Interviewer: An arginine on a helix of the target, a HEPN domain-containing protein, sits among acidic and hydrophobic side chains of our binder, an antibody Fv.

The target sequence is: MSKKKIHGERNAQLSASLTEGQVYYDWAVTTAFYAAIHFVEDKVLPCELNGKDCKNIGEVRKAYNTRGRHEARERLVGDHLAGVASQYKWLDDRSRYSRYVTYKVSSAEASKANQYVREIFEYCYSQ

The starting binder is: VH: EVQLVQSGAEVKKPGESLKISCKGSGYKFKLYAIGWVRQMPGKGLEWMGIIEPFWNLIRYSPSFQGQVTISADKSITTAYLQWSSLKASDTAMYYCARELKGSPTALAHWGQGTLVTVSS VL: DIVMTQTPLSSPVTLGQPASISCRSSQSLLDGIGTTLLYWLQQRPGQPPRLLIYEASNRASGVPDRFSGSGAGTDFTLKISRVEAEDVGVYYCMQGFEDPFTFGGGTKVEIK

A model of the two together, with the target as the first chain:
Amino acid sequence: MSKKKIHGERNAQLSASLTEGQVYYDWAVTTAFYAAIHFVEDKVLPCELNGKDCKNIGEVRKAYNTRGRHEARERLVGDHLAGVASQYKWLDDRSRYSRYVTYKVSSAEASKANQYVREIFEYCYSQ
Amino acid sequence: EVQLVQSGAEVKKPGESLKISCKGSGYKFKLYAIGWVRQMPGKGLEWMGIIEPFWNLIRYSPSFQGQVTISADKSITTAYLQWSSLKASDTAMYYCARELKGSPTALAHWGQGTLVTVSS
Amino acid sequence: DIVMTQTPLSSPVTLGQPASISCRSSQSLLDGIGTTLLYWLQQRPGQPPRLLIYEASNRASGVPDRFSGSGAGTDFTLKISRVEAEDVGVYYCMQGFEDPFTFGGGTKVEIK
Repeated sequence: MSKKKIHGERNAQLSASLTEGQVYYDWAVTTAFYAAIHFVEDKVLPCELNGKDCKNIGEVRKAYNTRGRHEARERLVGDHLAGVASQYKWLDDRSRYSRYVTYKVSSAEASKANQYVREIFEYCYSQ
Repeated sequence: EVQLVQSGAEVKKPGESLKISCKGSGYKFKLYAIGWVRQMPGKGLEWMGIIEPFWNLIRYSPSFQGQVTISADKSITTAYLQWSSLKASDTAMYYCARELKGSPTALAHWGQGTLVTVSS
Repeated sequence: DIVMTQTPLSSPVTLGQPASISCRSSQSLLDGIGTTLLYWLQQRPGQPPRLLIYEASNRASGVPDRFSGSGAGTDFTLKISRVEAEDVGVYYCMQGFEDPFTFGGGTKVEIK
């Protein structure tokens, strides 16, 4: 079992446990996104982009010539994991917003994050 | 199609235990949460709690915390609602319902209901 | 707990005429990304509840377009543009904004 999958599962379980605990919904959304990161990278990498072998997200960023890894990963998911691209984007947006703005995350938002992580996991690992 | 099939009606006496079931089919059971809803005779609907089978995580309404146990067995795609000691006031219809994809606080797919009658 | 108040308690309607059901929540059901966590359920006589409307205004799969939901903040409306015999039953609003999820008291729609 890959280390990325194990880390993803740990983050997904932490996110669900935080949602059940009903007090740290912002961390529930954040850890759900980190789980999604691990799952999508584990499923797609290594890959070939523009004639280059990419073994990690840093090399993907260089191959796509994006400003950062965040943008590179979003494109990677859109290109390789289209069936969960909208789930991934939602998690990405919510996680960034919740960390950098004084914003109260609802239990409904945490629950949606957890549902999307489960969908991404199934998409990556039941094929 | 998504289907939730509940166990049959129960007639019990106060103090007895009971476990009713909700079997899901037509979808990947582990992906979606199942909630339990009570409807007392002639009354409205009450949310009892919800189980997320993937991680086996359970939330209860405060009114039902400690009064019932919610559980699931992923291997047979079945959720359960359980009492250790029934009271006459537990007489009601009990529904299971699955969350909606993309809107997990919606209860989109409902079982047919299990009537529980508790009388001495 | 969020209190959900429905009016009217009963709505006798002439077949083919519109019906309108109101639901008020004790606090806003709008989350931080603009989603309104309000749901409408139908319960026909002797049947389990059925989801009609999710997130205030979206019809669930298989729900006829004569059903529509509207509203924002704390005030919500379910409309049936032309009541049919099969629409007889009790209609509930439900909030999914915070635990415990709570329901309105129900509105009985019947043909007069």

How should we read the candidates?

Designer: All structures and outcomes come from a prediction model, and real binding may differ. HC and LC mark the binder's heavy and light chain residues, and unmarked residues are the target's. Numbering is sequential along each chain. Each candidate is built on the best design so far, the parent.

Interviewer: What happens with tyrosine in place of HC Lys30 and leucine in place of HC Phe54?

Designer: The lysine forms a salt bridge with Glu122, and the phenylalanine rests against Arg118 and Phe121. Predicted affinity is about the same, so the parent stays. Tyrosine hydrogen-bonds to Glu122 and leucine keeps both of the ring's partners, which may explain the tolerance.

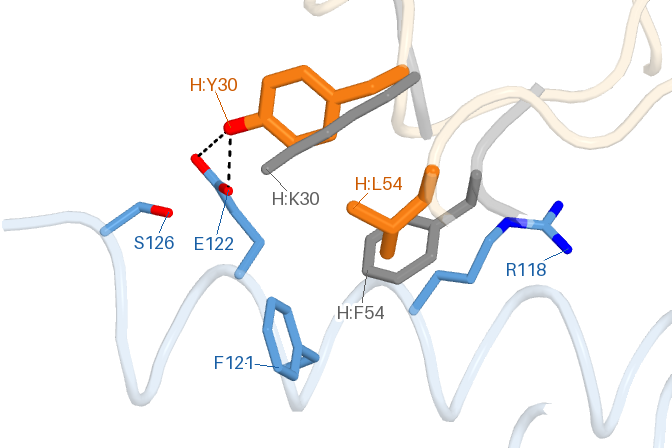
HC Lys30 and HC Phe54 (gray) become tyrosine and leucine (orange), beside the target's Arg118, Phe121 and Glu122 (blue). In every panel, a dashed line is a polar contact in that particular model; the discussion ignores those that don't recur across predictions.

Interviewer: And leucine in place of HC Ile58?

Designer: The isoleucine only grazes Glu20. Predicted affinity holds steady, and the parent remains. Leucine is just as peripheral, so it probably has little to alter.

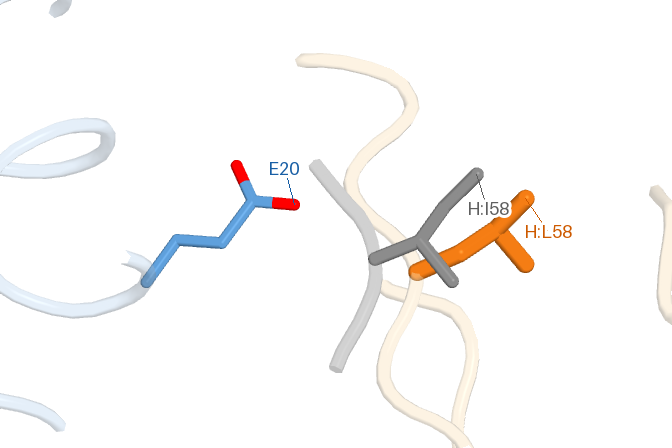
Leucine in place of HC Ile58, near Glu20.

Interviewer: What about asparagine in place of HC Gly102?

Designer: This glycine, in the third HC loop, hydrogen-bonds to Gln115 through its backbone. There is no clear predicted gain or loss, so glycine stays. Asparagine keeps that bond and adds others to Lys112 and Tyr116, without evident benefit.

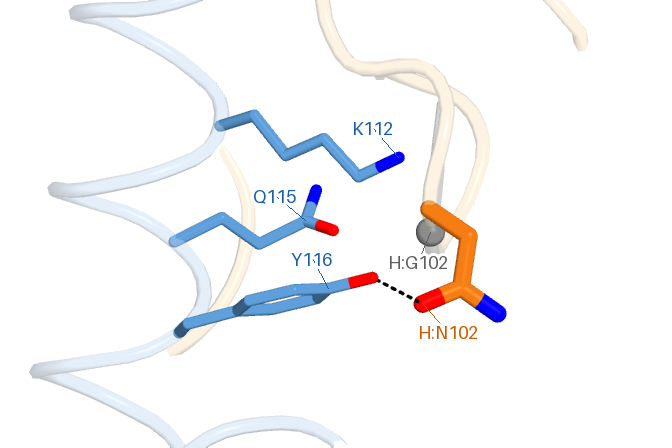
Asparagine in place of HC Gly102, with Lys112, Gln115 and Tyr116.

Interviewer: And valine in place of HC Gly102, that same partner of Gln115?

Designer: That brings a large predicted loss and is dropped. The model cannot place the binder reliably, so there are no contacts to interpret. Since asparagine is tolerated, valine's branching next to the backbone may be what the loop cannot accommodate.

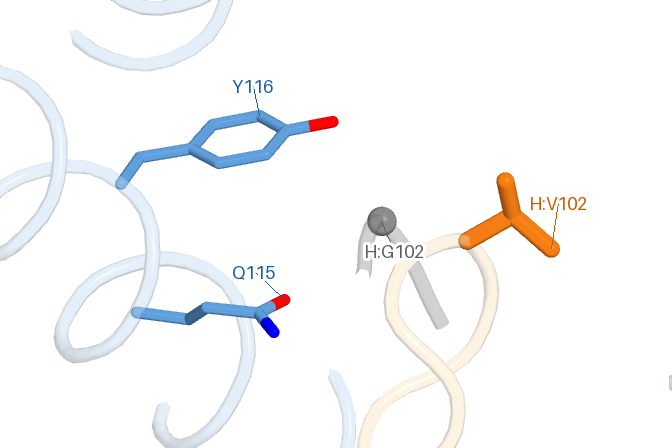
Valine in place of HC Gly102, with Gln115 and Tyr116.

Interviewer: How about serine in place of both HC Leu57 and LC Ile33?

Designer: The leucine lies against Ala16 and Glu20, the isoleucine against Arg94. Predicted affinity increases greatly, and this becomes the parent. HC Ser57 hydrogen-bonds to the backbone of Ala16, while LC Ser33 still meets Arg94. Small polar groups may suit these charged surroundings better than hydrophobic ones, though neither substitution can be credited alone.

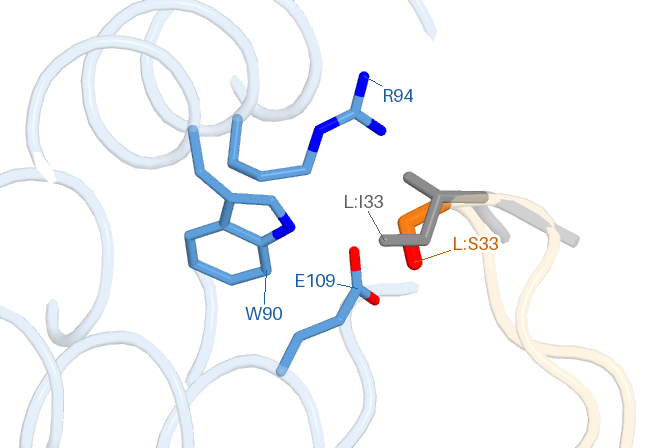
Serine in place of LC Ile33, with Trp90, Arg94 and Glu109.

Interviewer: What of threonine in place of HC Ser103, with valine in place of LC Gly32?

Designer: The serine brushes Gln115, and the glycine skims Arg94, Tyr97 and Glu109. The pair gives a predicted loss and is set aside. Valine reaches Tyr103 and LC Glu98 gains a salt bridge with Lys104, so the contacts do not explain it.

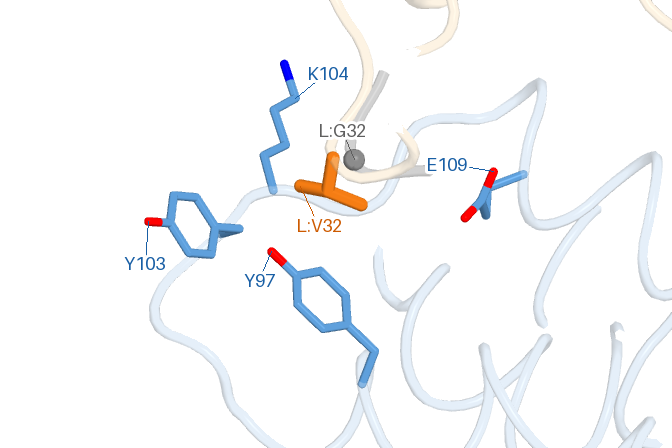
Valine in place of LC Gly32, with Tyr97, Tyr103, Lys104 and Glu109.

Interviewer: And aspartate in place of HC Glu52, with glutamine in place of LC Leu37?

Designer: The glutamate forms a salt bridge with Arg118, and the leucine touches Ala108. A predicted gain makes this the parent. Both contacts survive, while HC Trp55 now meets Arg118 and HC Arg59 hydrogen-bonds to Ser107. The shorter acid may let its loop settle closer, but the glutamine could matter as much.

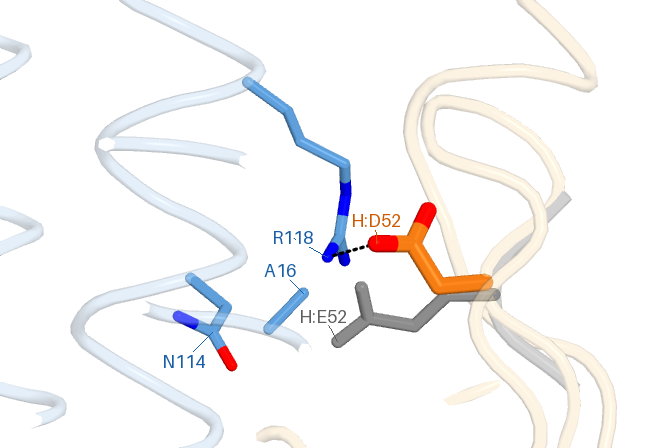
Aspartate in place of HC Glu52, with Ala16, Asn114 and Arg118.

Interviewer: What follows from tryptophan in place of HC Arg59 and serine in place of HC Thr105?

Designer: The arginine lies along Thr19 and Glu20 and hydrogen-bonds to Ser107 and Ser111, while the threonine contacts Ala108. Predicted affinity decreases, so neither is kept. Tryptophan bonds to the backbone of Glu20 but misses both target serines, and HC Ser105 scarcely reaches Ala108. Either could loosen the hold on that helix.

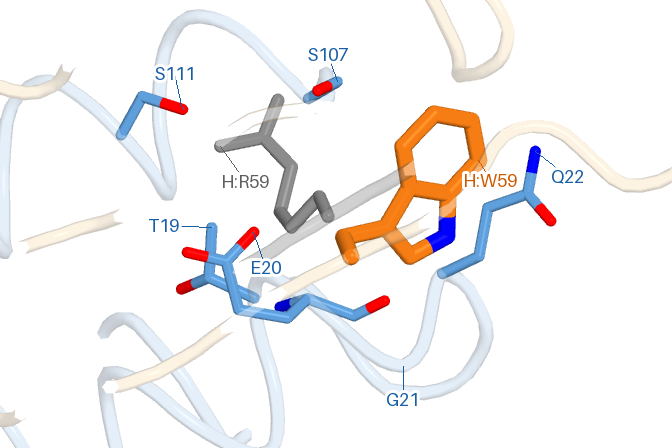
Tryptophan in place of HC Arg59, with Glu20, Gln22, Ser107 and Ser111.

Interviewer: And leucine in place of HC Phe54 on its own?

Designer: The ring still sits against Arg118 and Phe121. Predicted affinity hardly moves, and phenylalanine stays. Leucine touches both residues, suggesting that hydrophobic bulk suffices without aromaticity.

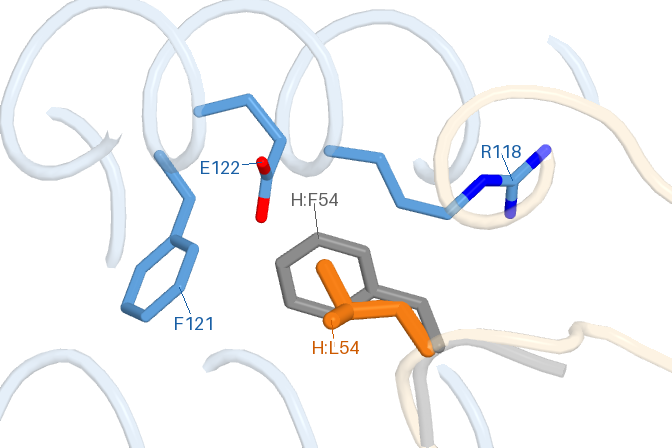
Leucine in place of HC Phe54, with Arg118, Phe121 and Glu122.

Interviewer: How does methionine in place of HC Tyr32 fare, with serine in place of LC Gly32?

Designer: The tyrosine touches Gln115 and hydrogen-bonds to Glu119, and the glycine bonds backbone to backbone with Lys104. Predicted affinity is level, leaving the parent unchanged. Methionine largely loses contact, while serine adds bonds to Arg94 and Glu109, so the effects may cancel.

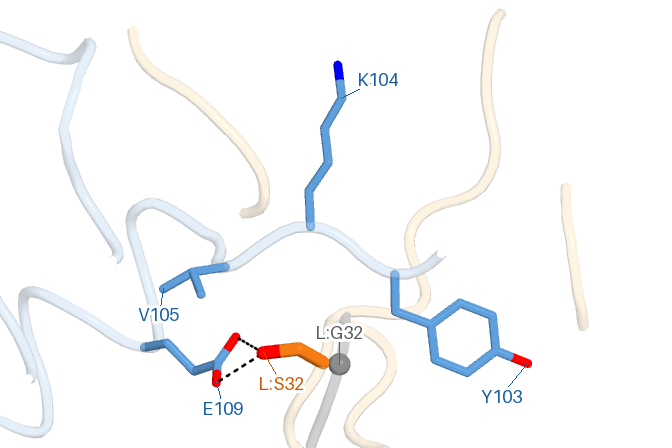
Serine in place of LC Gly32, with Tyr103, Lys104, Val105 and Glu109.

Interviewer: What about histidine in place of HC Leu31 and tryptophan in place of HC Ala33?

Designer: The leucine lies against Arg118 and Glu122, its backbone bonding to Arg118, which the alanine only just reaches. The result is a predicted loss, and both are discarded. Histidine hydrogen-bonds to both partners, but tryptophan makes little contact and HC Lys28 loses its salt bridge with Glu122. The added bulk may displace the loop.

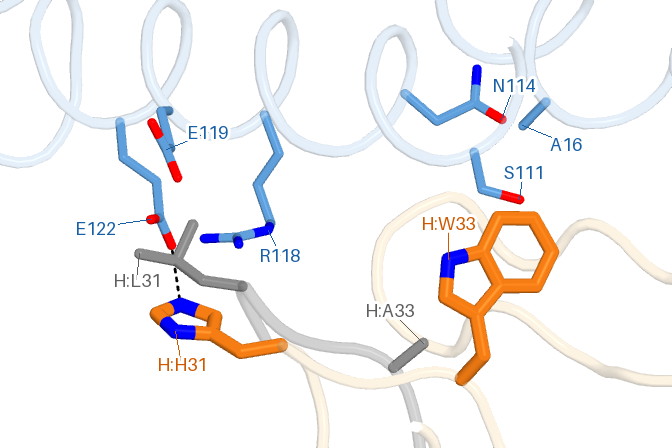
Histidine in place of HC Leu31 and tryptophan in place of HC Ala33, with Asn114, Arg118 and Glu122.

Interviewer: And lysine in place of HC Tyr32, with histidine in place of HC Pro104?

Designer: The tyrosine engages Gln115 and Glu119, and the proline rests on Ser111 and Lys112. Predicted affinity decreases, and the parent stands. Histidine adds a bond to Gln115, but lysine hardly engages the target and HC Trp55 loses packing against Glu9 and Gln13. Losing the tyrosine's contacts or the proline's rigidity may be responsible.

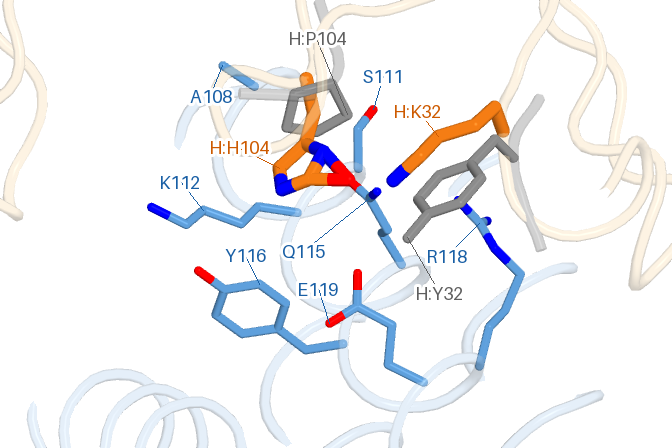
Lysine in place of HC Tyr32 and histidine in place of HC Pro104, with Ser111, Lys112, Gln115 and Glu119.

Interviewer: What does leucine in place of LC Phe97 do?

Designer: The phenylalanine contacts Lys104 and Ser106, and its backbone bonds to that of Ser107. Predicted affinity increases, giving a new parent. Leucine gives up Lys104 but keeps the others and adds a backbone bond to Ala108. Some first LC loop contacts go, yet the smaller side chain probably lets the third loop fit more closely.

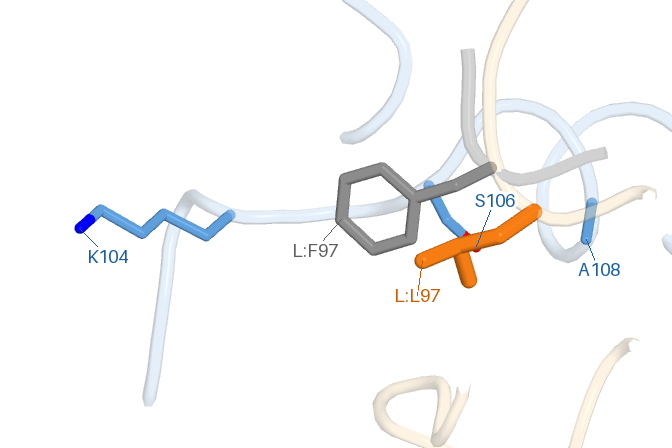
Leucine in place of LC Phe97, with Lys104, Ser106 and Ala108.

Interviewer: And tyrosine in place of HC Trp55?

Designer: The tryptophan spans Glu9, Ala12, Gln13, Ala16 and Arg118. With predicted affinity essentially unchanged, it stays. Tyrosine covers all but Glu9, so a smaller ring seems sufficient.

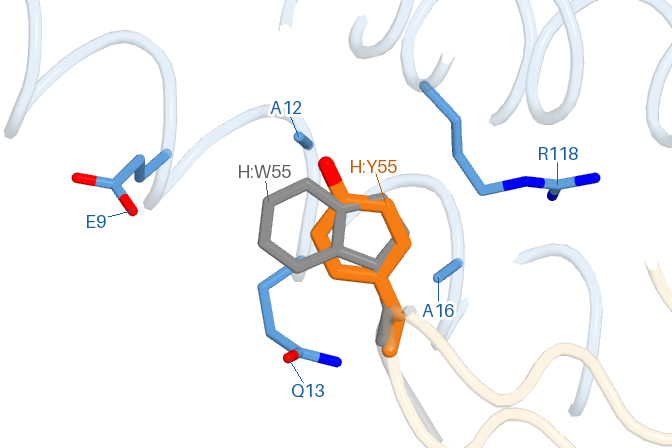
Tyrosine in place of HC Trp55, with Glu9, Ala12, Gln13, Ala16 and Arg118.

Interviewer: How about tyrosine in place of HC Leu31 and glutamine in place of LC Glu98?

Designer: The leucine meets Arg118 and Glu122, while the glutamate touches Ser106 and bonds to the backbone of Ser107. Predicted affinity is comparable, so neither is adopted. Tyrosine keeps the leucine's contacts and bonds to Ser126, but glutamine lacks the Ser107 bond and HC Lys30 loses its salt bridge. These changes may balance.

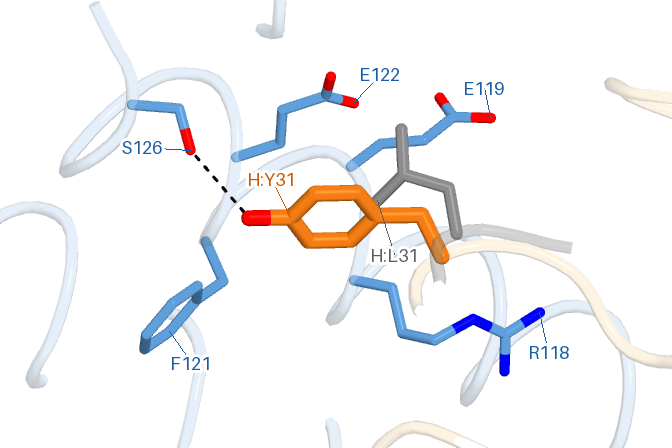
Tyrosine in place of HC Leu31, with Arg118, Glu122 and Ser126.

Interviewer: And lysine in place of HC Asp52, with asparagine in place of HC Arg59?

Designer: The aspartate pairs with Arg118, and the arginine links Thr19, Glu20 and Gln22 to Ser107 and Ser111. This candidate shows a predicted loss and is not kept. The salt bridge disappears, and asparagine retains only Glu20. A positive charge near Arg118 and the shorter reach of asparagine are both plausible causes.

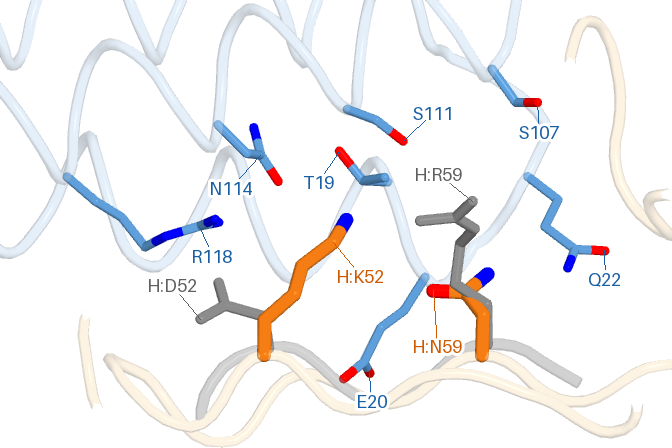
Lysine in place of HC Asp52 and asparagine in place of HC Arg59, with Glu20, Ser107, Ser111 and Arg118.

Interviewer: Which design is best overall?

Designer: The one carrying HC Asp52, HC Ser57, LC Ser33, LC Gln37 and LC Leu97, which has a confidently modelled interface and a large predicted gain over the start.

Its sequence is: VH: EVQLVQSGAEVKKPGESLKISCKGSGYKFKLYAIGWVRQMPGKGLEWMGIIDPFWNSIRYSPSFQGQVTISADKSITTAYLQWSSLKASDTAMYYCARELKGSPTALAHWGQGTLVTVSS VL: DIVMTQTPLSSPVTLGQPASISCRSSQSLLDGSGTTQLYWLQQRPGQPPRLLIYEASNRASGVPDRFSGSGAGTDFTLKISRVEAEDVGVYYCMQGLEDPFTFGGGTKVEIK

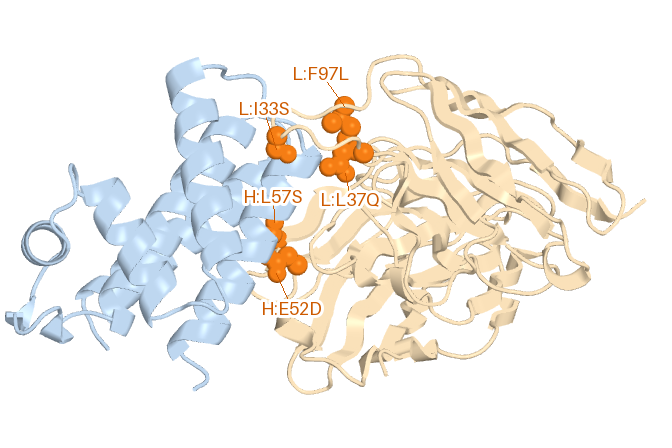
The final complex, with the target pale blue, the binder pale orange and the substituted side chains as orange spheres.

Interviewer: So what does this target want from a binder?

Designer: The predictions favor surrounding Arg118 with acids, HC Asp52 and HC Glu99, and with hydrophobic packing: phenylalanine or leucine at HC 54, and tryptophan or tyrosine at HC 55. The third HC loop holds Gln115 through backbone bonds, with glycine or asparagine at HC 102. HC Arg59 supplies a long polar reach to Ser107 and Ser111, and leucine at LC 97 suits backbone pairing with Ser107 and Ala108.

They also favor serines at HC 57 and LC 33, and aspartate at HC 52 with glutamine at LC 37, though only as pairs. The clearest thing to avoid is valine at HC 102. Paired substitutions argue less firmly against reversing the charge at HC 52, replacing HC Arg59 or HC Pro104, and putting tryptophan at HC 33 or valine at LC 32. Extra hydrogen bonds alone do not assure a predicted gain.